Researcher: The surface to be covered on the purine repressor is mostly helical, with leucines, isoleucines and alanines lying among charged side chains. The binder is a 66-residue minibinder.

The target sequence is: METINILDYIRVGHDNSITRAELSDLTGIDDRTIRDMIHYARRDIPILNMQDGRGYFIPDMNILEERMMLMKYIRQEESRLKSIGWALKTARRTAKNCNMEVDNELEPKRERRRKRISKSA

The starting design is: SPEDAEDRIIEAVAELLDPEAREVLEEFYALQKAGSDDLVAWARVLGRARDHKDAIIEAFRRVLGQ

In silico complex, binder last:
């Protein structure tokens, strides 16, 4: 395969971080394209940048501090996407408060209800 | 039941979304509903959600009557 996979260059561990400049030097790929490749890769695997000048790394899940770095990343992403979280909470509240449950939809589909319950006779 | 009603709302929202956004919403909801502490799964779904936020919010608005 002649296509470069950026994940071949991004390593596990904060100590093994690599900058976009280093990635560009190693691959010959321009900075903007490197940034887009990292964005796309983040759909499948966590890639962190602690904003400490070291660049990007995959967190080592065997190291407590790196799990905490991942938790921080997740909180930051949740904050950026809080509108989705709000929408989900609103849906949950609406379902409870408006009593939007569909009348017996689950029951009419199957006659094997426990309606004939307890007739232990 | 409230949980069944919530599931139906999510299903209605998902039907308004293209396949990729739908998968994101459904995984987000599943992780939240399970109370999952799988950090890698959360990072993955949140990373994908960045590209679909506006579509998902609009779909919720339509379903919930915003």

Modeller: Every effect I describe rests on how a predicted interface is rated, so structures and outcomes alike are computed, not measured. Each mutant is built on and compared with the reference, the best design so far, and only an improvement is carried forward.

Researcher: What does valine in place of the binder's Ile57 do?

Modeller: It is predicted to bind better, and becomes the reference. The starting design has no reliable placement on the target, whereas Val57, in helix 3, rests against target Ser83 and Ile84. The shorter branched side chain may fit more easily, though there are no earlier contacts to compare.

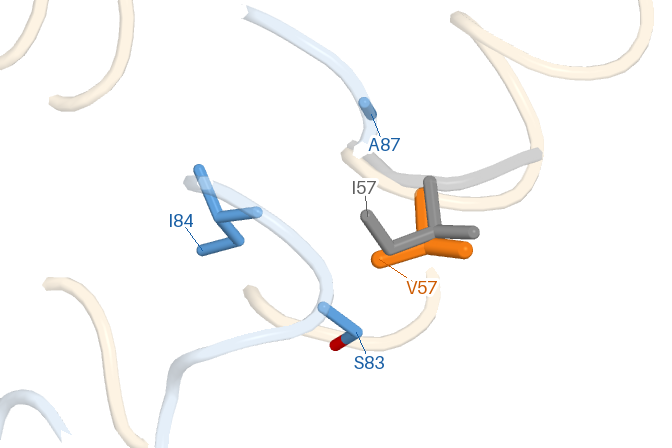
Valine in place of Ile57 near target Ser83, Ile84 and Ala87, with the old side chain gray, the new one orange and target residues blue. Dashes in these pictures mark polar contacts in a single prediction; a bond that most other predictions lack is treated as absent in the text.

Researcher: And serine in place of Pro2?

Modeller: The predicted effect is neutral, so proline stays. Either residue, at the start of helix 1, lies against target Asn99, suggesting that this contact does not need the ring.

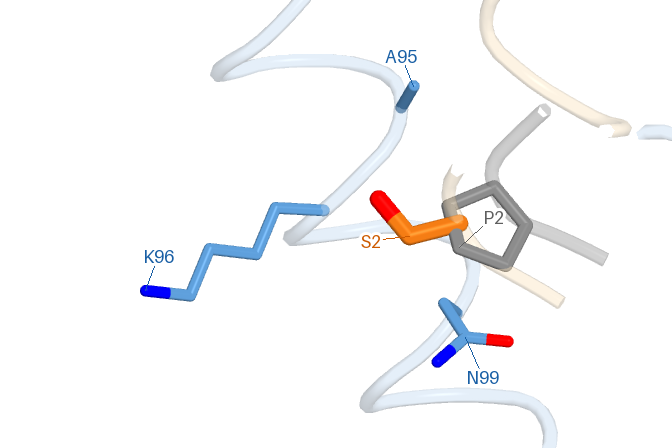
Serine in place of Pro2, with target Ala95, Lys96 and Asn99.

Researcher: What about alanine in place of Gly47?

Modeller: This mutant far outperforms the reference in silico and replaces it. Glycine only grazes target Arg42 and Arg43, while alanine settles against that Arg42. Binder Val40 gains contact with target Pro46, and binder Arg50 is no longer near the like charge of target Arg42. The methyl group probably both steadies helix 3 and improves its seating.

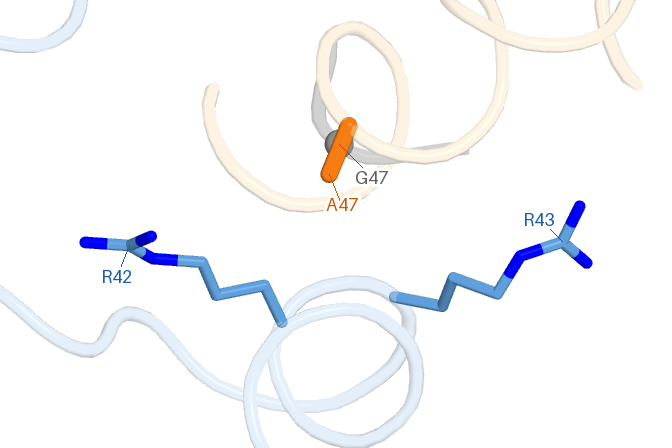
Alanine in place of Gly47, with target Arg42 and Arg43.

Researcher: How does glycine in place of Ala49 fare?

Modeller: It is predicted to bind far worse. Alanine only brushes target Leu81 and Ile84, and glycine still brushes Leu81, but binder Asp51 loses its salt bridge to target Arg43. With so little direct contact at stake, a more flexible helix 3 is a plausible cause.

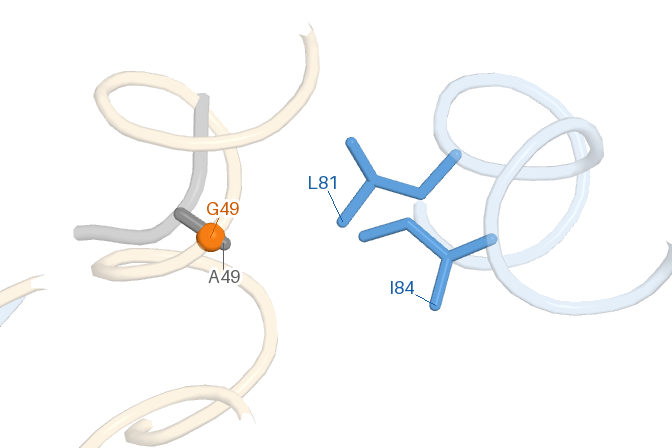
Glycine in place of Ala49, with target Leu81 and Ile84.

Researcher: Glutamine in place of Lys53?

Modeller: The predicted effect is negative. Glutamine keeps lysine's contacts from helix 3 to target Leu81 and Ile84 and adds Ser83, so the contacts do not explain the decline. Lysine's charge or longer hydrocarbon stem may matter.

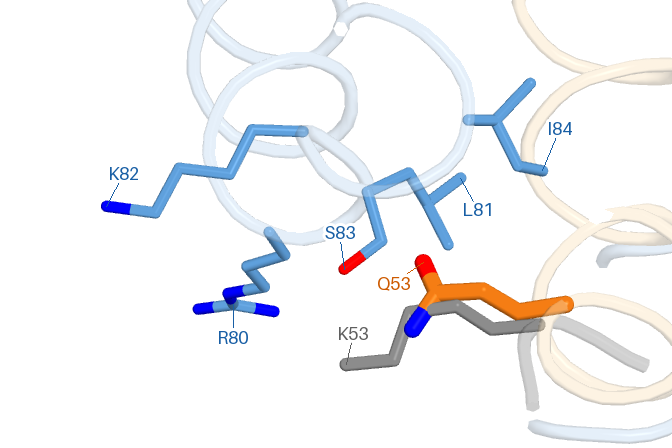
Glutamine in place of Lys53, with target Leu81, Ser83 and Ile84.

Researcher: What happens with leucine in place of Ile10?

Modeller: It underperforms in silico by a wide margin. Both side chains hardly reach target Leu88 from helix 1, leaving no clear explanation at the interface. Isoleucine's shape may suit the binder's own core.

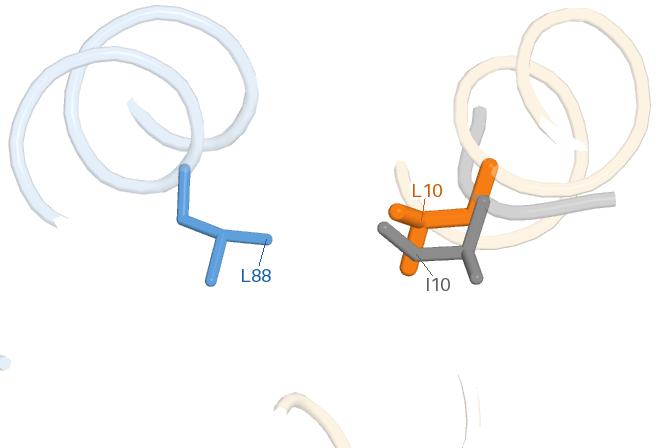
Leucine in place of Ile10, with target Leu88.

Researcher: And phenylalanine in place of Ala5?

Modeller: That mutant is predicted to bind worse. Alanine, in helix 1, meets target Ala95, and the ring extends to Cys98, Asn99 and Val102 as well. Touching more surface brings no benefit here, perhaps because bulk hinders the helices' close approach.

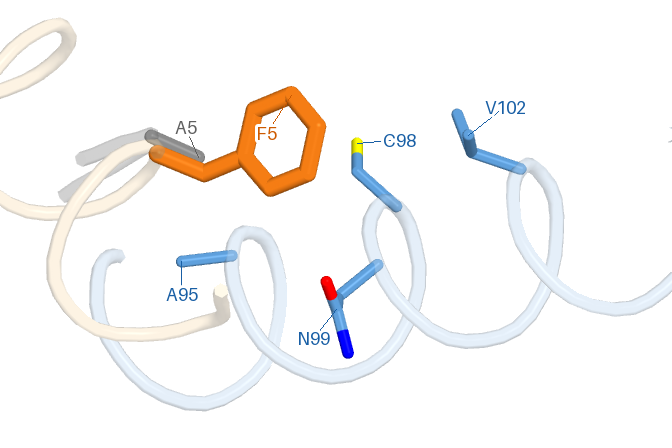
Phenylalanine in place of Ala5, with target Ala95, Cys98, Asn99 and Val102.

Researcher: What does aspartate in place of Ala43 do?

Modeller: Its predicted effect is strongly negative. Alanine, in helix 3, sits on target Pro46. Aspartate keeps that contact and forms a salt bridge with target Arg42, but also presses against the target's hydrophobic Leu70 and Ile74. Binder Ala47 loses its packing, and binder Asp51 its salt bridge. Burying a charge probably costs more than the new ion pair returns.

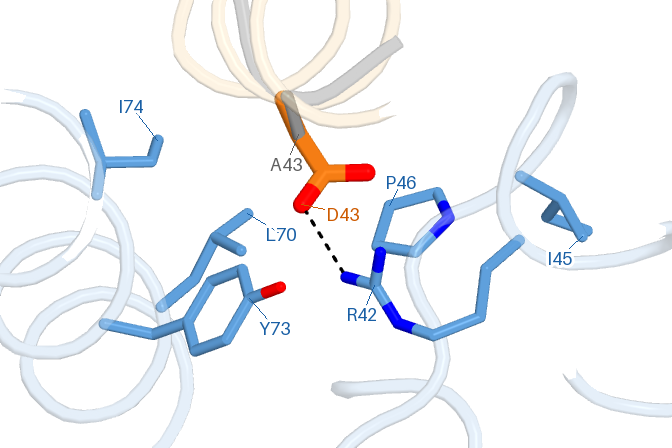
Aspartate in place of Ala43, with target Arg42, Pro46, Leu70 and Ile74.

Researcher: How about leucine in place of Ile9 with lysine in place of Leu25?

Modeller: The pair is predicted to bind far worse. Ile9, in helix 1, lies against target Ala91, Thr94 and Ala95, while Leu25, in helix 2, has no consistent target contact. The mutant cannot be placed reliably. Either a poorer interface fit or a charge disturbing the binder's fold could be responsible.

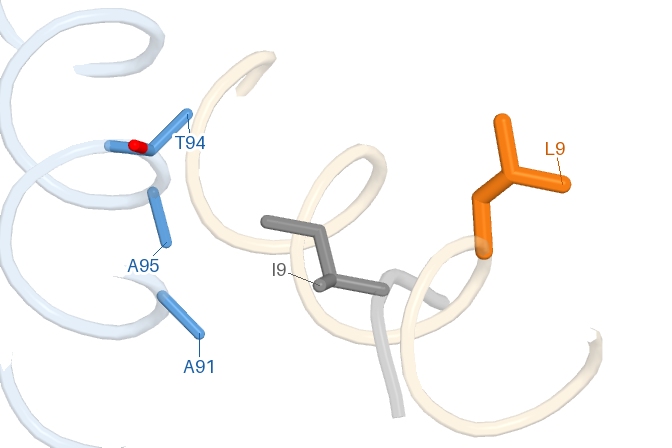
Leucine in place of Ile9, overlaid on the reference's pose, with target Ala91, Thr94 and Ala95.

Researcher: Proline in place of Glu6, plus threonine in place of Ile9?

Modeller: Together they greatly underperform in silico. Proline still touches target Arg92 but lacks glutamate's salt bridge to it, and may distort helix 1. The smaller, polar threonine keeps target Ala91 but gives up Thr94 and Ala95. The two effects cannot be separated.

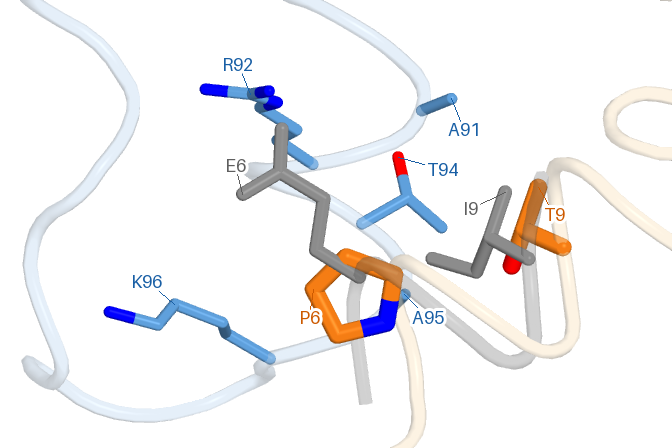
Proline in place of Glu6 and threonine in place of Ile9, with target Ala91, Arg92, Thr94 and Ala95.

Researcher: And tyrosine in place of both Glu6 and Phe60?

Modeller: The predicted effect is large and negative. Tyr6 touches target Ala91 and Arg92, without the salt bridge. Tyr60, in helix 3, covers target Ala87, Leu88 and Ala91 as phenylalanine does, but brings a hydroxyl to a nonpolar patch. Either change could be costly.

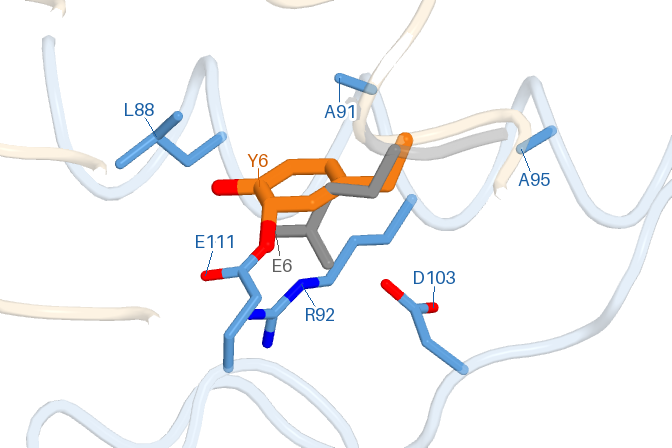
Tyrosine in place of Glu6, with target Leu88, Ala91, Arg92 and Ala95.

Researcher: What comes of proline in place of Leu39?

Modeller: It is predicted to bind much worse. Leucine spreads from helix 3 across target Met61, Arg67, Leu70, Met71 and Ile74, whereas proline retains only Leu70 and Met71. This largely hydrophobic patch seems to need leucine's reach, and proline may also alter the backbone.

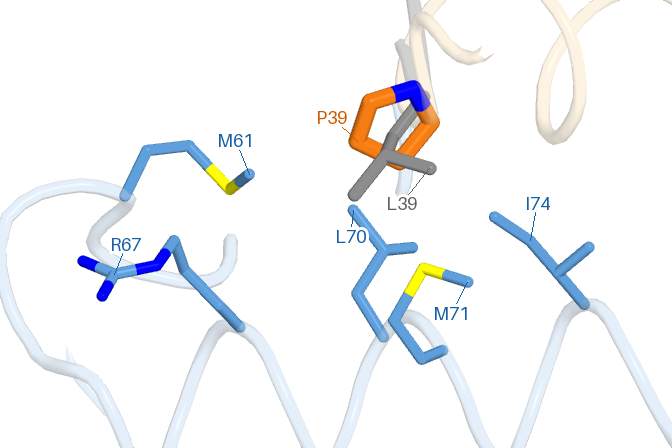
Proline in place of Leu39, with target Met61, Arg67, Leu70, Met71 and Ile74.

Researcher: Phenylalanine in place of Leu46?

Modeller: It performs about the same in silico, so leucine stays. Both contact target Ile74, Glu77, Glu78 and Leu81 from helix 3. Helix 2 gains packing on target Leu88 while binder Leu39 loses target Met61 and Ile74, and these shifts may cancel.

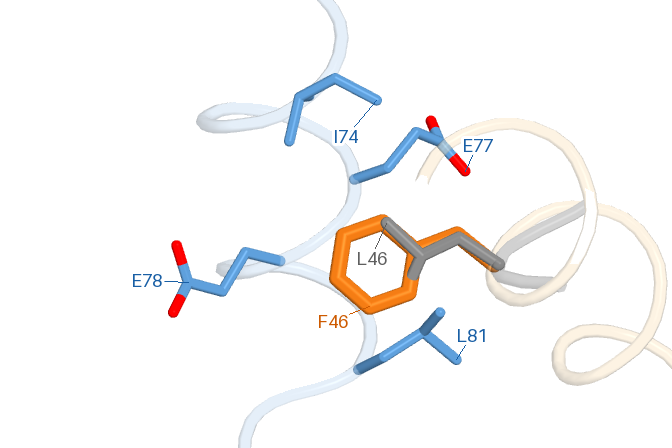
Phenylalanine in place of Leu46, with target Ile74, Glu77, Glu78 and Leu81.

Researcher: How does tryptophan in place of Phe60 fare?

Modeller: It heavily underperforms in silico. The larger ring still covers target Ala87, Leu88 and Ala91, but binder Ala5, Ile9 and Leu64 lose contact with target Ala95, Thr94 and Ala91, respectively. It may prop its neighbours away from the surface.

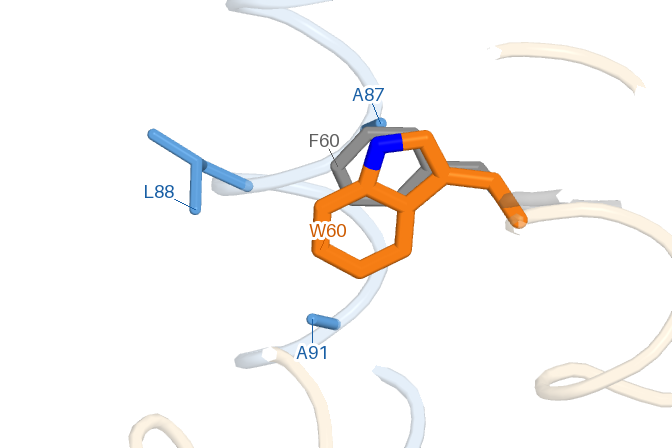
Tryptophan in place of Phe60, with target Ala87, Leu88 and Ala91.

Researcher: And tryptophan in place of Ala47?

Modeller: The mutant is predicted to bind worse. Tryptophan keeps alanine's contact with target Arg42, adds target His39 and Arg43, and hydrogen-bonds to that histidine's backbone, none of which explains a loss. Since alanine also beats glycine, the site appears to prefer a small, helix-forming residue.

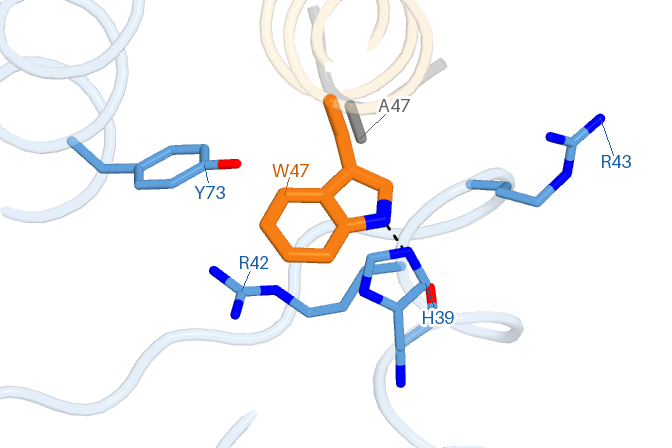
Tryptophan in place of Ala47, with target His39, Arg42, Arg43 and Tyr73.

Researcher: What about glutamine in place of His52?

Modeller: Predicted binding is essentially unchanged, and histidine stays. It only skims target Arg43 from helix 3, and glutamine makes no lasting contact, so the position seems peripheral.

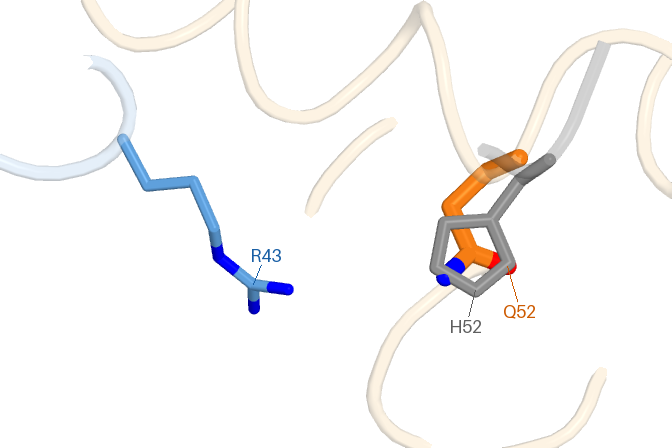
Glutamine in place of His52, with target Arg43.

Researcher: Glycine in place of Ala5, along with arginine in place of Gln32?

Modeller: The predicted effect is neutral, and neither is kept. Glycine loosens the contact with target Ala95. In helix 2, glutamine just reaches target Leu88 and Arg92, whereas arginine lies firmly against Leu88. A loss and a gain may balance, or neither may matter much.

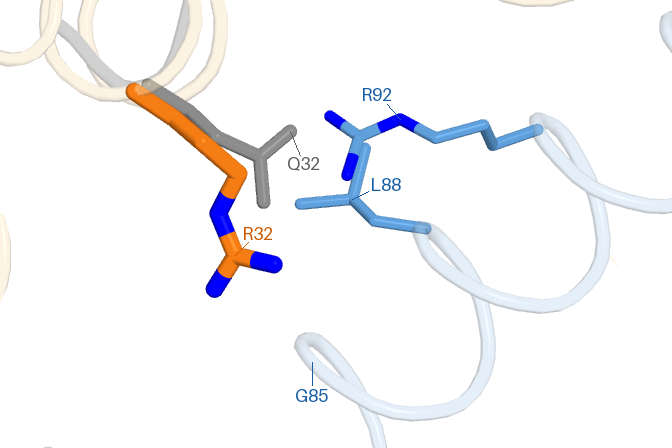
Arginine in place of Gln32, with target Gly85, Leu88 and Arg92.

Researcher: What of leucine in place of Phe28 with arginine in place of Trp42?

Modeller: This mutant is predicted to bind better, and both changes enter the reference. The binder's new Arg42, in helix 3, keeps tryptophan's contact with target Ile74 and adds a salt bridge to target Glu78. In helix 2, Leu28 only grazes target Ile84 and Leu88, where phenylalanine sits snugly. Arginine's hydrocarbon stem and charged tip plausibly suit a hydrophobic spot beside an acid, but neither change is seen alone.

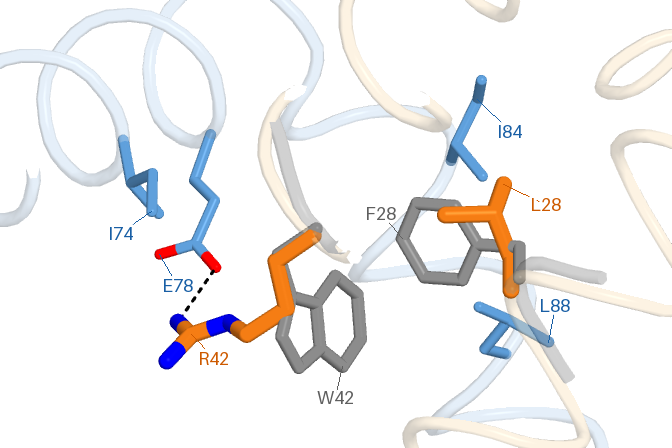
Arginine in place of Trp42 and leucine in place of Phe28, with target Ile74, Glu78, Ile84 and Leu88.

Researcher: And leucine in place of Ala49 with glutamine in place of Lys53?

Modeller: The predicted effect is sharply negative. Leucine turns alanine's light touch on target Leu81 and Ile84 into close packing, while glutamine keeps lysine's contacts and hydrogen-bonds to target Ser83. These gains leave the result unexplained. Glutamine alone underperforms on an earlier reference, so leucine cannot simply take the blame.

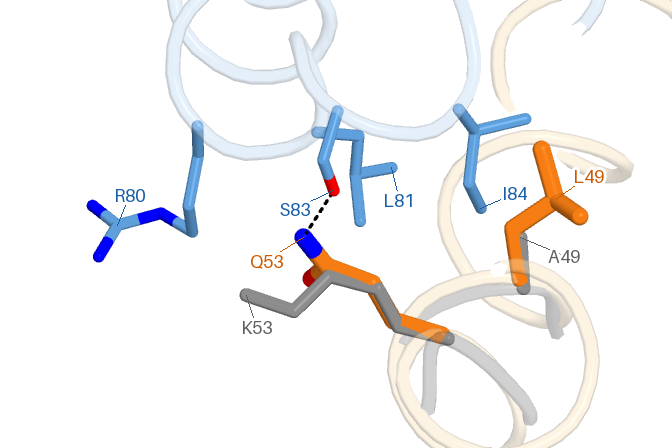
Leucine in place of Ala49 and glutamine in place of Lys53, with target Arg80, Leu81, Ser83 and Ile84.

Researcher: Which design is best overall?

Modeller: The one carrying Leu28, Arg42, Ala47 and Val57. It is predicted to bind far better than the start, with a confidently modelled interface.

Its sequence is: SPEDAEDRIIEAVAELLDPEAREVLEELYALQKAGSDDLVARARVLARARDHKDAIVEAFRRVLGQ

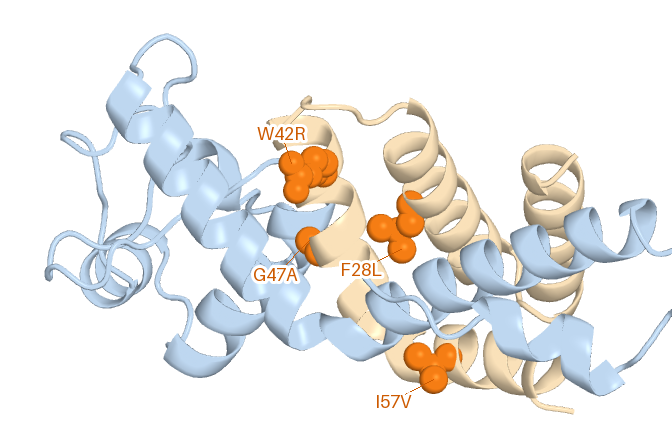
The whole final complex, with the target pale blue, the binder pale orange and side chains that differ from the start as orange spheres.

Researcher: So what does this target want from a binder?

Modeller: The predictions favor an interface carried mainly by helix 3, with nonpolar side chains of well-matched size. Binder Leu39 reaches the patch around target Leu70, Val57 meets target Ile84, and Phe60 covers target Ala87, Leu88 and Ala91. Binder position 46 accepts leucine or phenylalanine, while alanine is favored at 43, 47 and 49, and lysine at 53. Helix 1 adds a small Ala5 and a branched Ile9 near target Ala95, with isoleucine preferred at 10.

Complementary charges accompany that packing: binder Glu6, Glu20, Arg42 and Arg50 pair with target Arg92, Arg43, Glu78 and Glu77, respectively, though no mutant isolates any one pair. On the binder, the predictions argue against large rings at 5 and 47, tryptophan at 60, aspartate at 43, proline at 39 and glycine at 47 or 49. They favor a close fit on steady helices over simply touching more of the target.